A phenylalanine on one strand of a bacterial MORN repeat variant offers its aromatic ring to a binder, with glutamates close by and loops rich in threonine and aspartate alongside. This protein is our target, and the binder is a nanobody of 118 residues.

Target sequence: MSPEPIPSSAAPDGAPVASPVSSPVSRVDHYANGQTKASGSTLDGELHGEWEWFRTDGTLMRTGEFDRGRQIGVWRTWARDGSLVKETLFH

Starting nanobody: EVQLVESGGGVVQPGGSLRLSCAASGFPFTIYLMYWYRQAAGIERELIATITPLGIAKYVDSVKGRFTISRDNSENTMYLQMNSLRAEDTGLYYCARPKGRSPDELYWGQGTLVTVSS

Predicted structure:
């Protein structure tokens, strides 16, 4: 059997597939009326990566980053006119 | 005044590609969720893609893998790259922005026509 490079597809039979490492899963949370409230990702069920929070009028309210549920980096609060209101650094 | 102006529509054969643009003005574009909708003849407008201020995109299943939404916040412009076009993609394409507290309240552009015909 000659090994050939496997171009990034999981084979359904015979070939070993590397154990899946976690990949972020997209997540969107909604207000009761269906409008987007928050958008980002989870990793193994925990908040992960960049996240955005919105007001009911669809304007960006807050941005920040999680590392597997922990707040990290710079968190910002935005006004309805797009100006920066507050900035908090998490270590 | 909020304005949304779509462009880039045209006639293509199945399997072809088009890139739509939505030029926005009159509001702080950089902080709004933005949408693409489409409307085939005799059907209500349907949401096909969304994009957040940070560029996080979502798609309905019928366009996933074929369409890519993007935005350039420095140019106040949103795009829709449409590849592998099919006859069922024929319709008017609209960009949209939230207007009020209800998800049904939107500002709309005038639309740009995409025709996919053999």
């Amino acid at each position: 059997m000659s090994p050939e490079p496997i171009p990034s597809s999981a084979a359904p039979d015979g070939a070993p597939v590397a154990s899946p490492v976690s990949s972020p899963v997209s997540r969107v949370d909604h207000y009761a009326n269906g409008q987007t409230k928050a958008s980002g990702s989870t990793l193994d069920g925990e908040l992960h990566g960049e996240w955005e929070w919105f007001r009911t009028d669809g304007t960006l309210m807050r941005t920040g980053e999680f590392d597997r549920g922990r707040q990290i980096g710079v968190w910002r609060t935005w006004a309805r006119d797009g100006s920066l209101v507050k900035e908090t650094l998490f270590h | 005044e909020v304005q949304l102006v779509e462009s880039g529509g045209g006639v293509v054969q199945p399997g072809g590609s088009l890139r739509l643009s939505c030029a926005a003005s009159g509001f702080p574009f950089t902080i709004y969720l933005m949408y693409w909708y489409r409307q085939a003849a005799g059907i209500e407008r349907e949401l096909i893609a969304t994009i957040t201020p940070l560029g996080i995109a979502k798609y309905v299943d019928s366009v996933k893998g074929r369409f890519t939404i993007s935005r350039d916040n420095s140019e106040n412009t949103m795009y829709l790259q449409m590849n592998s076009l099919r006859a069922e993609d024929t319709g008017l394409y609209y960009c949209a922005r939230p207007k009020g507290r209800s998800p049904d309240e939107l500002y709309w552009g005038q639309g740009t026509l995409v025709t996919v015909s053999s």

All structures and binding effects here are computed rather than measured, so they may be mistaken.

At the start, binder residues L33, T52 and P53 gather around that phenylalanine, target F54. CDR1 makes backbone hydrogen bonds with target G58 and L60, CDR2 engages target E52, and CDR3 reaches target N33 and Q35. Each candidate carries substitutions in the binder and is compared with the reference, the best design so far.

The first candidate combines I31->D and I56->P. In CDR1, I31 lies against target T59, L60, R80 and G82, while I56 in CDR2 only grazes target S39, G40, E50 and E52. The modelled interaction gets much weaker, and no reliable pose emerges. Aspartate probably pays to shed water where isoleucine packed, and proline may distort CDR2, but the two effects cannot be separated.

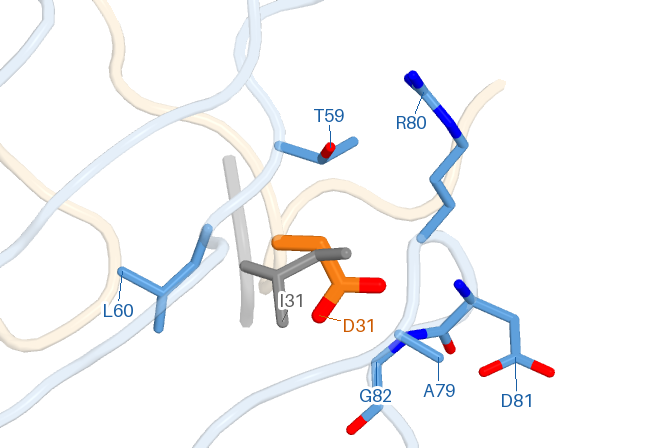
I31->D is shown beside target T59, L60, R80 and G82, with the old side chain gray, the new one orange and the target's residues blue. Throughout, dashed lines are the polar contacts of just the one model drawn; some don't hold up in repeat predictions, and the text doesn't count them.

Next come T52->K and L54->T, both in CDR2. T52 hydrogen-bonds to target E52 and touches target F54, while L54 rests on target E50 and E52. This candidate is a far poorer predicted binder, and its placement is uncertain. Lysine might seem a natural partner for glutamate, but a long chain may not fit where a short hydroxyl group already reaches. Threonine at 54 also offers less packing surface.

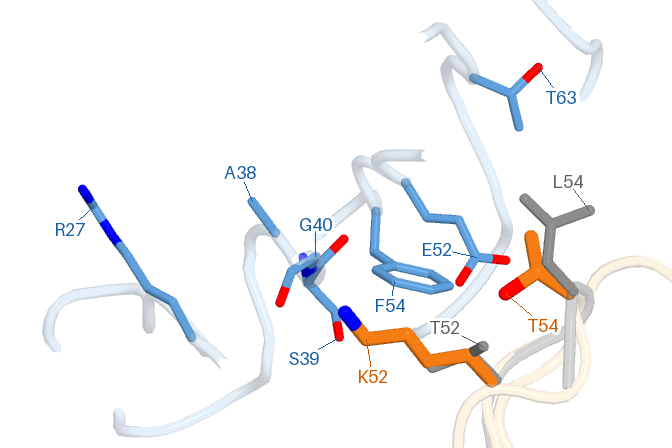
T52->K and L54->T are laid onto the reference's pose, near target E52, F54 and T63.

In CDR3, consider G100->D with P103->H. The backbone of G100 hydrogen-bonds to target Q35, and P103 sits against target N33 and Q35. The pair is inferior by the score. There is no dependable complex to inspect, but glycine permits unusual backbone angles and proline restricts them, so replacing both could reshape the loop.

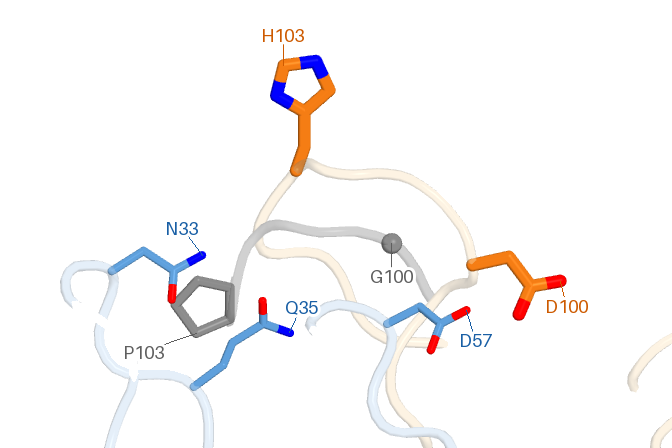
G100->D and P103->H are superimposed on the reference's pose, beside target N33, Q35 and D57.

P103->F changes only the proline that meets target N33 and Q35. The substitution is predicted to be damaging and leaves the binding mode unresolved. Here the loss belongs to a single position, suggesting that a compact, rigid residue suits this polar loop better than a large aromatic one.

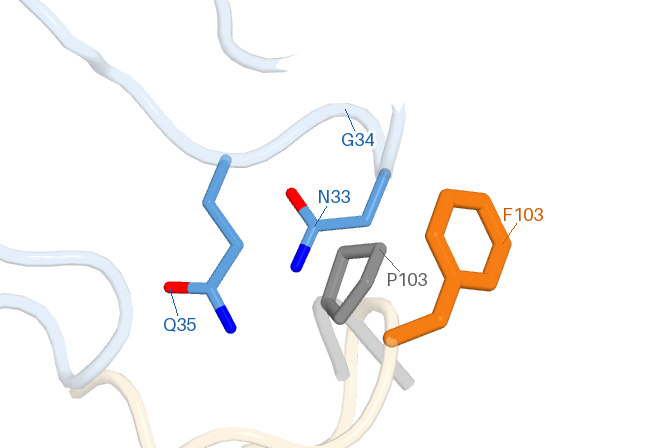
P103->F appears with target N33, G34 and Q35.

Two arginines enter CDR2 with P53->R and I56->R. P53 contacts target F54 and L60, whereas I56 hardly reaches the surface around target E52. The modelled interface deteriorates, with no trustworthy pose. A charge against the hydrophobic patch is a plausible cost, although this candidate cannot tell us what either arginine does alone.

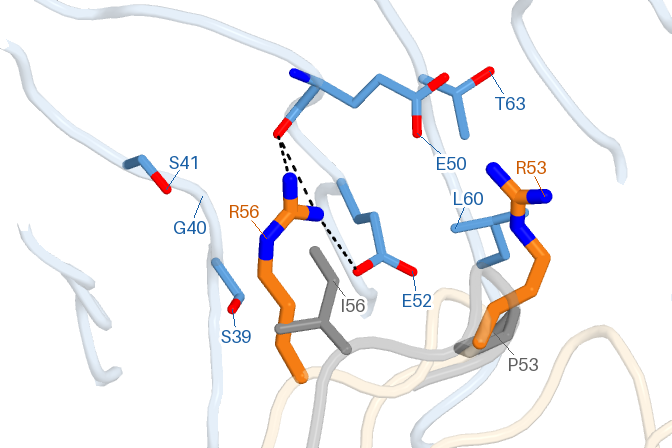
P53->R and I56->R are drawn with target S39, E50, E52, L60 and T63.

Now take L54->Q with R101->G. L54 leans on target E50 and E52, and R101 in CDR3 uses its backbone to hydrogen-bond with target N33. The result is a poorer predicted binder whose contacts cannot be assigned. Glutamine may cover the glutamates' carbon chains less well than leucine, and glycine may loosen CDR3.

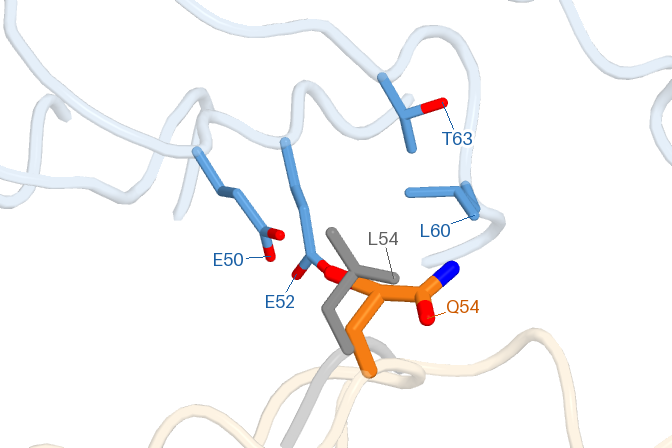
L54->Q is shown near target E50, E52, L60 and T63.

L33->Y and T52->S alter two neighbours of target F54. L33 in CDR1 also touches target T36 and pairs its backbone with target G58, while T52 bonds to target E52. By the score this candidate is far inferior, and the nanobody finds no convincing position. Tyrosine may crowd the target's ring, and serine keeps the hydroxyl but gives up a methyl group that could be needed for packing.

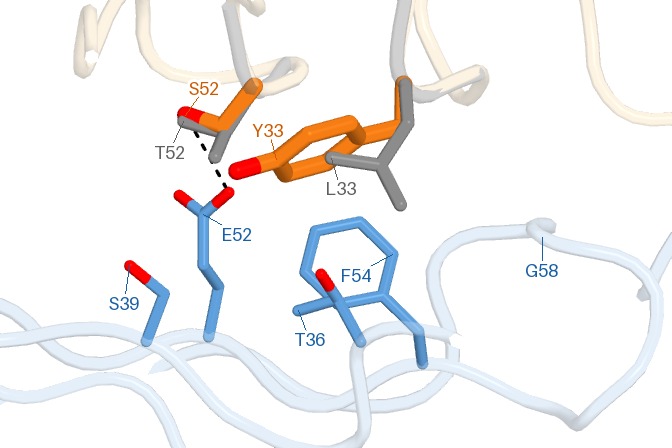
L33->Y and T52->S appear among target T36, E52, F54 and G58.

Another candidate pairs I31->R with I56->A, replacing the isoleucine between target L60 and R80 and the loosely engaged one near target S39. The modelled interaction gets weaker, and the pose is again doubtful. Arginine at 31 would bring extra length and a positive charge close to target R80, though alanine may share the blame.

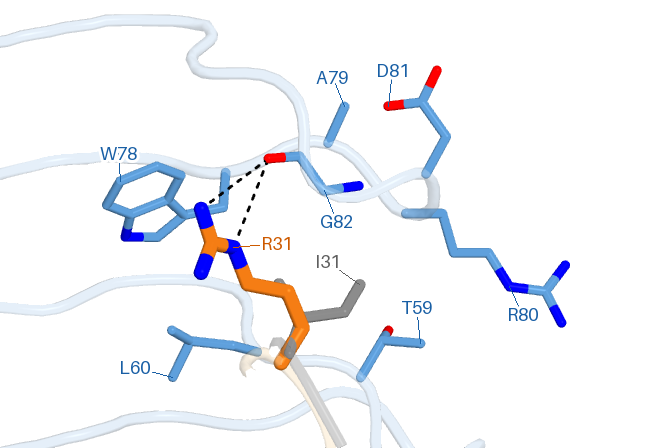
I31->R is drawn beside target T59, L60 and the stretch from W78 to G82.

P28->W and L54->Y introduce two large aromatics. P28 in CDR1 touches target D81, and L54 lies over target E50 and E52. The combination is predicted to be damaging, so the starting design remains the reference. Either ring might be too bulky, but no reliable contacts are available to explain the loss.

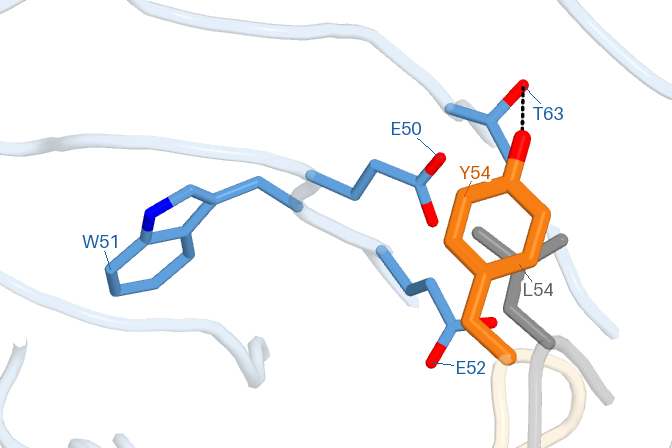
L54->Y is shown with target E50, W51, E52 and T63.

Back in CDR3, we examine P98->H with R101->T. P98 rests on target G58, and R101 has its backbone bond to target N33. The modelled interface improves, and both substitutions pass into the reference. H98 hydrogen-bonds to target Q35 and contacts target D57 and G58. T101 lacks the bond to target N33 but settles against target T56 and D57. The gain probably reflects broader contact with this target loop, though neither substitution can be credited alone.

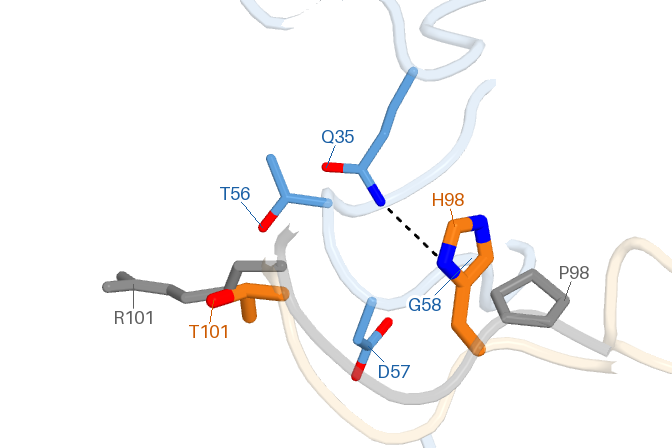
P98->H and R101->T appear beside target Q35, T56, D57 and G58.

On this background come P53->F and T101->D. P53 meets target F54 and L60, and T101 meets target T56 and D57. The candidate is a better predicted binder and becomes the reference. F53 keeps the proline's partners, extends to target T63 and makes a backbone hydrogen bond to target E52. D101 hydrogen-bonds to target T56 and the backbone of target D57, and binder K58 gains a bond to target H30. The phenyl ring plausibly covers the hydrophobic patch more fully. The aspartate's share is unclear, since its new bonds come with a like charge close to target D57.

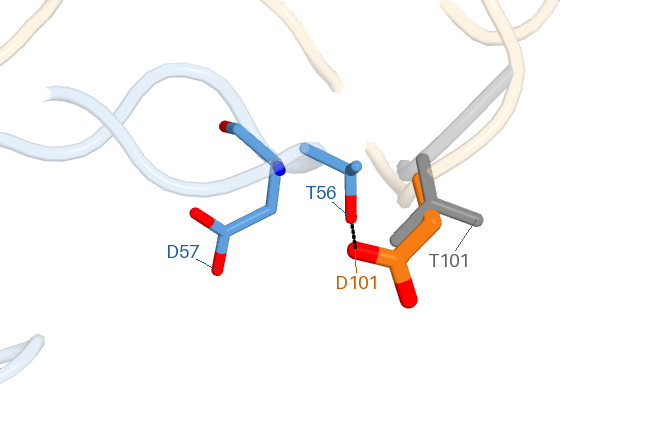
T101->D is shown next to target T56 and D57.

I31->T is a single substitution at the residue that spans target T59, L60, R80 and G82. The modelled interaction gets much weaker. T31 retains the backbone hydrogen bond with target L60 and still touches target L60 and G82, but it loses target T59 and R80. Both side chains branch at the beta carbon, so isoleucine's greater length and nonpolar surface appear to be what matters.

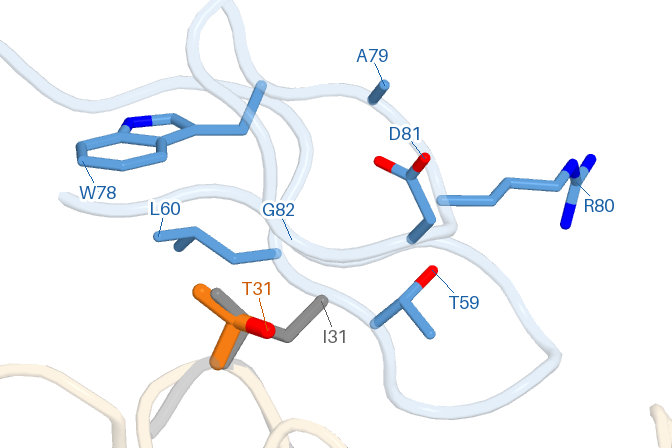
I31->T is drawn among target T59, L60, R80 and G82.

I31->L and Y32->F are chemically conservative: one moves a branch in the side chain lying between target L60 and R80, and the other removes a hydroxyl from the ring resting on target T59. Together they are predicted to be severely damaging, and the complex can no longer be placed with confidence. The site may require isoleucine's exact shape, tyrosine's hydroxyl, or both.

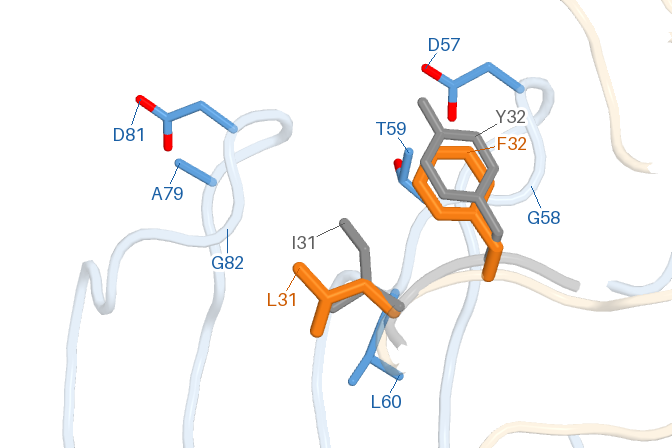
I31->L and Y32->F appear near target G58, T59, L60 and G82.

With Y32->S and H98->S, two rings give way to serines. In the reference, Y32 lies on target T59, and H98 touches target Q35, D57 and G58, now without its earlier hydrogen bond. The modelled interface deteriorates sharply. S32 only skims the target, while S98 bonds to target Q35 and keeps contact with target D57. Binder R97 gains a bond to the backbone of target D57, but D101 loses its own bond there and its packing on target T56, and binder K58 loses its bond to target H30. The new hydrogen bonds apparently cannot repay these losses.

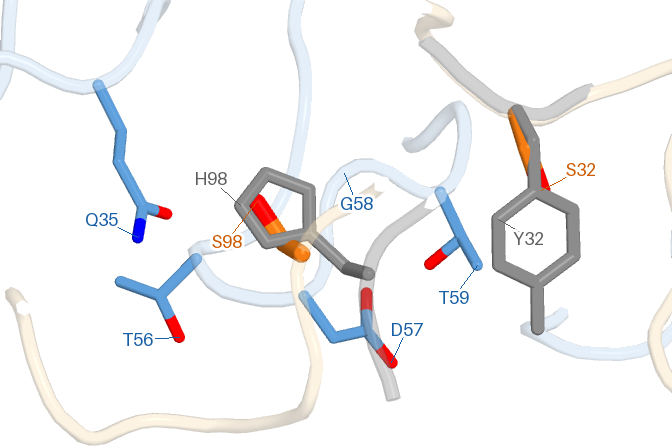
Y32->S and H98->S are shown with target Q35 and the loop from T56 to T59.

Consider L33->V with I56->M. L33 packs against target T36 and F54, and I56 brushes target S26, S39 and E52. This is a much poorer predicted binder, even though H98 regains its bond to target Q35. V33 keeps target F54 and the backbone bond with target G58 but no longer reaches target T36, and M56 stays marginal. The shortening at 33 is the likelier cause, although it is not tested alone.

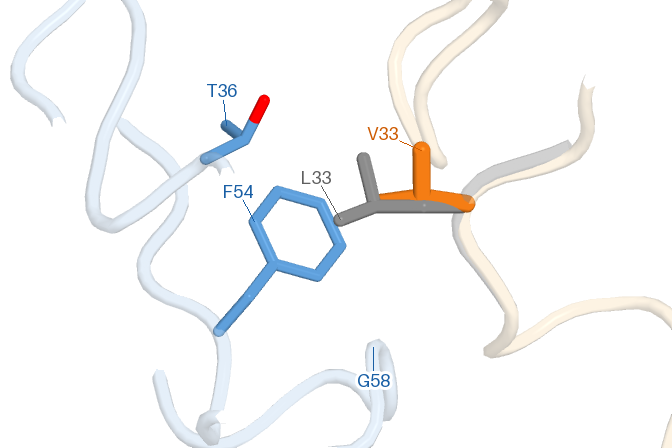
L33->V is drawn with target T36, F54 and G58.

I56->R, by itself, replaces the isoleucine that makes only glancing contact with target S26, S39 and E52. The candidate is superior by the score and is carried forward. R56 lies along target S39 and G40, hydrogen-bonds to the backbone of target E50 and forms a salt bridge with target E52. Its reach and positive charge seem well matched to this acidic edge. The same substitution accompanied P53->R in an inferior candidate, which casts suspicion on arginine at 53, though the backgrounds differ.

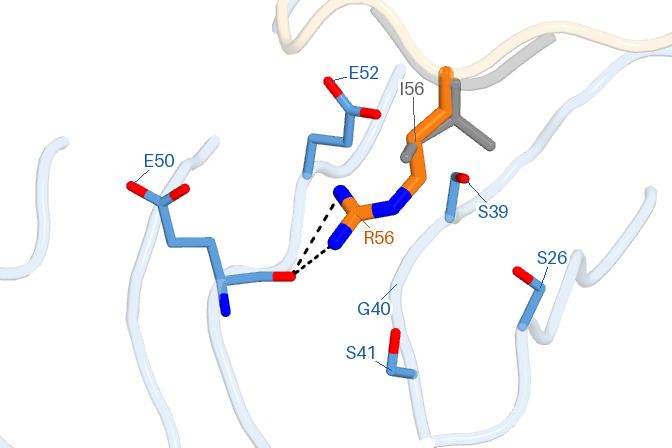
I56->R is shown beside target S39, G40, E50 and E52.

The best design overall carries P53->F, I56->R, P98->H and R101->D, the last by way of threonine. It is a far better predicted binder than the start, and its interface is modelled with confidence.

Final nanobody: EVQLVESGGGVVQPGGSLRLSCAASGFPFTIYLMYWYRQAAGIERELIATITFLGRAKYVDSVKGRFTISRDNSENTMYLQMNSLRAEDTGLYYCARHKGDSPDELYWGQGTLVTVSS

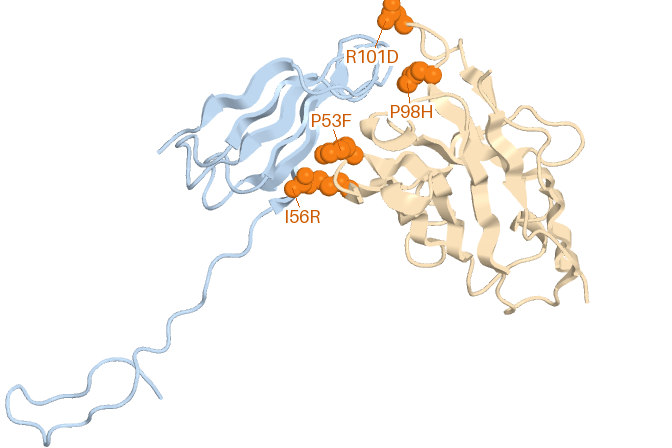
The whole final complex has the target in pale blue, the binder in pale orange and the side chains that differ from the start as orange spheres.

For this target, the predictions favor a closely fitted hydrophobic centre. Isoleucine at binder position 31 spans the target loops bearing L60 and R80, leucine at 33 reaches target T36 and F54, and phenylalanine at 53 covers target F54, L60 and T63. Backbone hydrogen bonds to target G58 and L60 align CDR1, with binder Y32 resting on target T59.

Around that centre, they favor binder T52 and L54 against the target's glutamates, and arginine at 56 to pair with target E52. In CDR3 they favor histidine at 98 and a short hydrogen-bonding residue at 101 against target residues T56 to G58, with proline kept at 103. The clearest things to avoid are a smaller, polar side chain at 31 and a bulky ring at 103. Paired substitutions also argue, less directly, against charge at 31, 52 or 53, against resizing 33 or replacing the leucine at 54, and against trimming the rings at 32 and 98.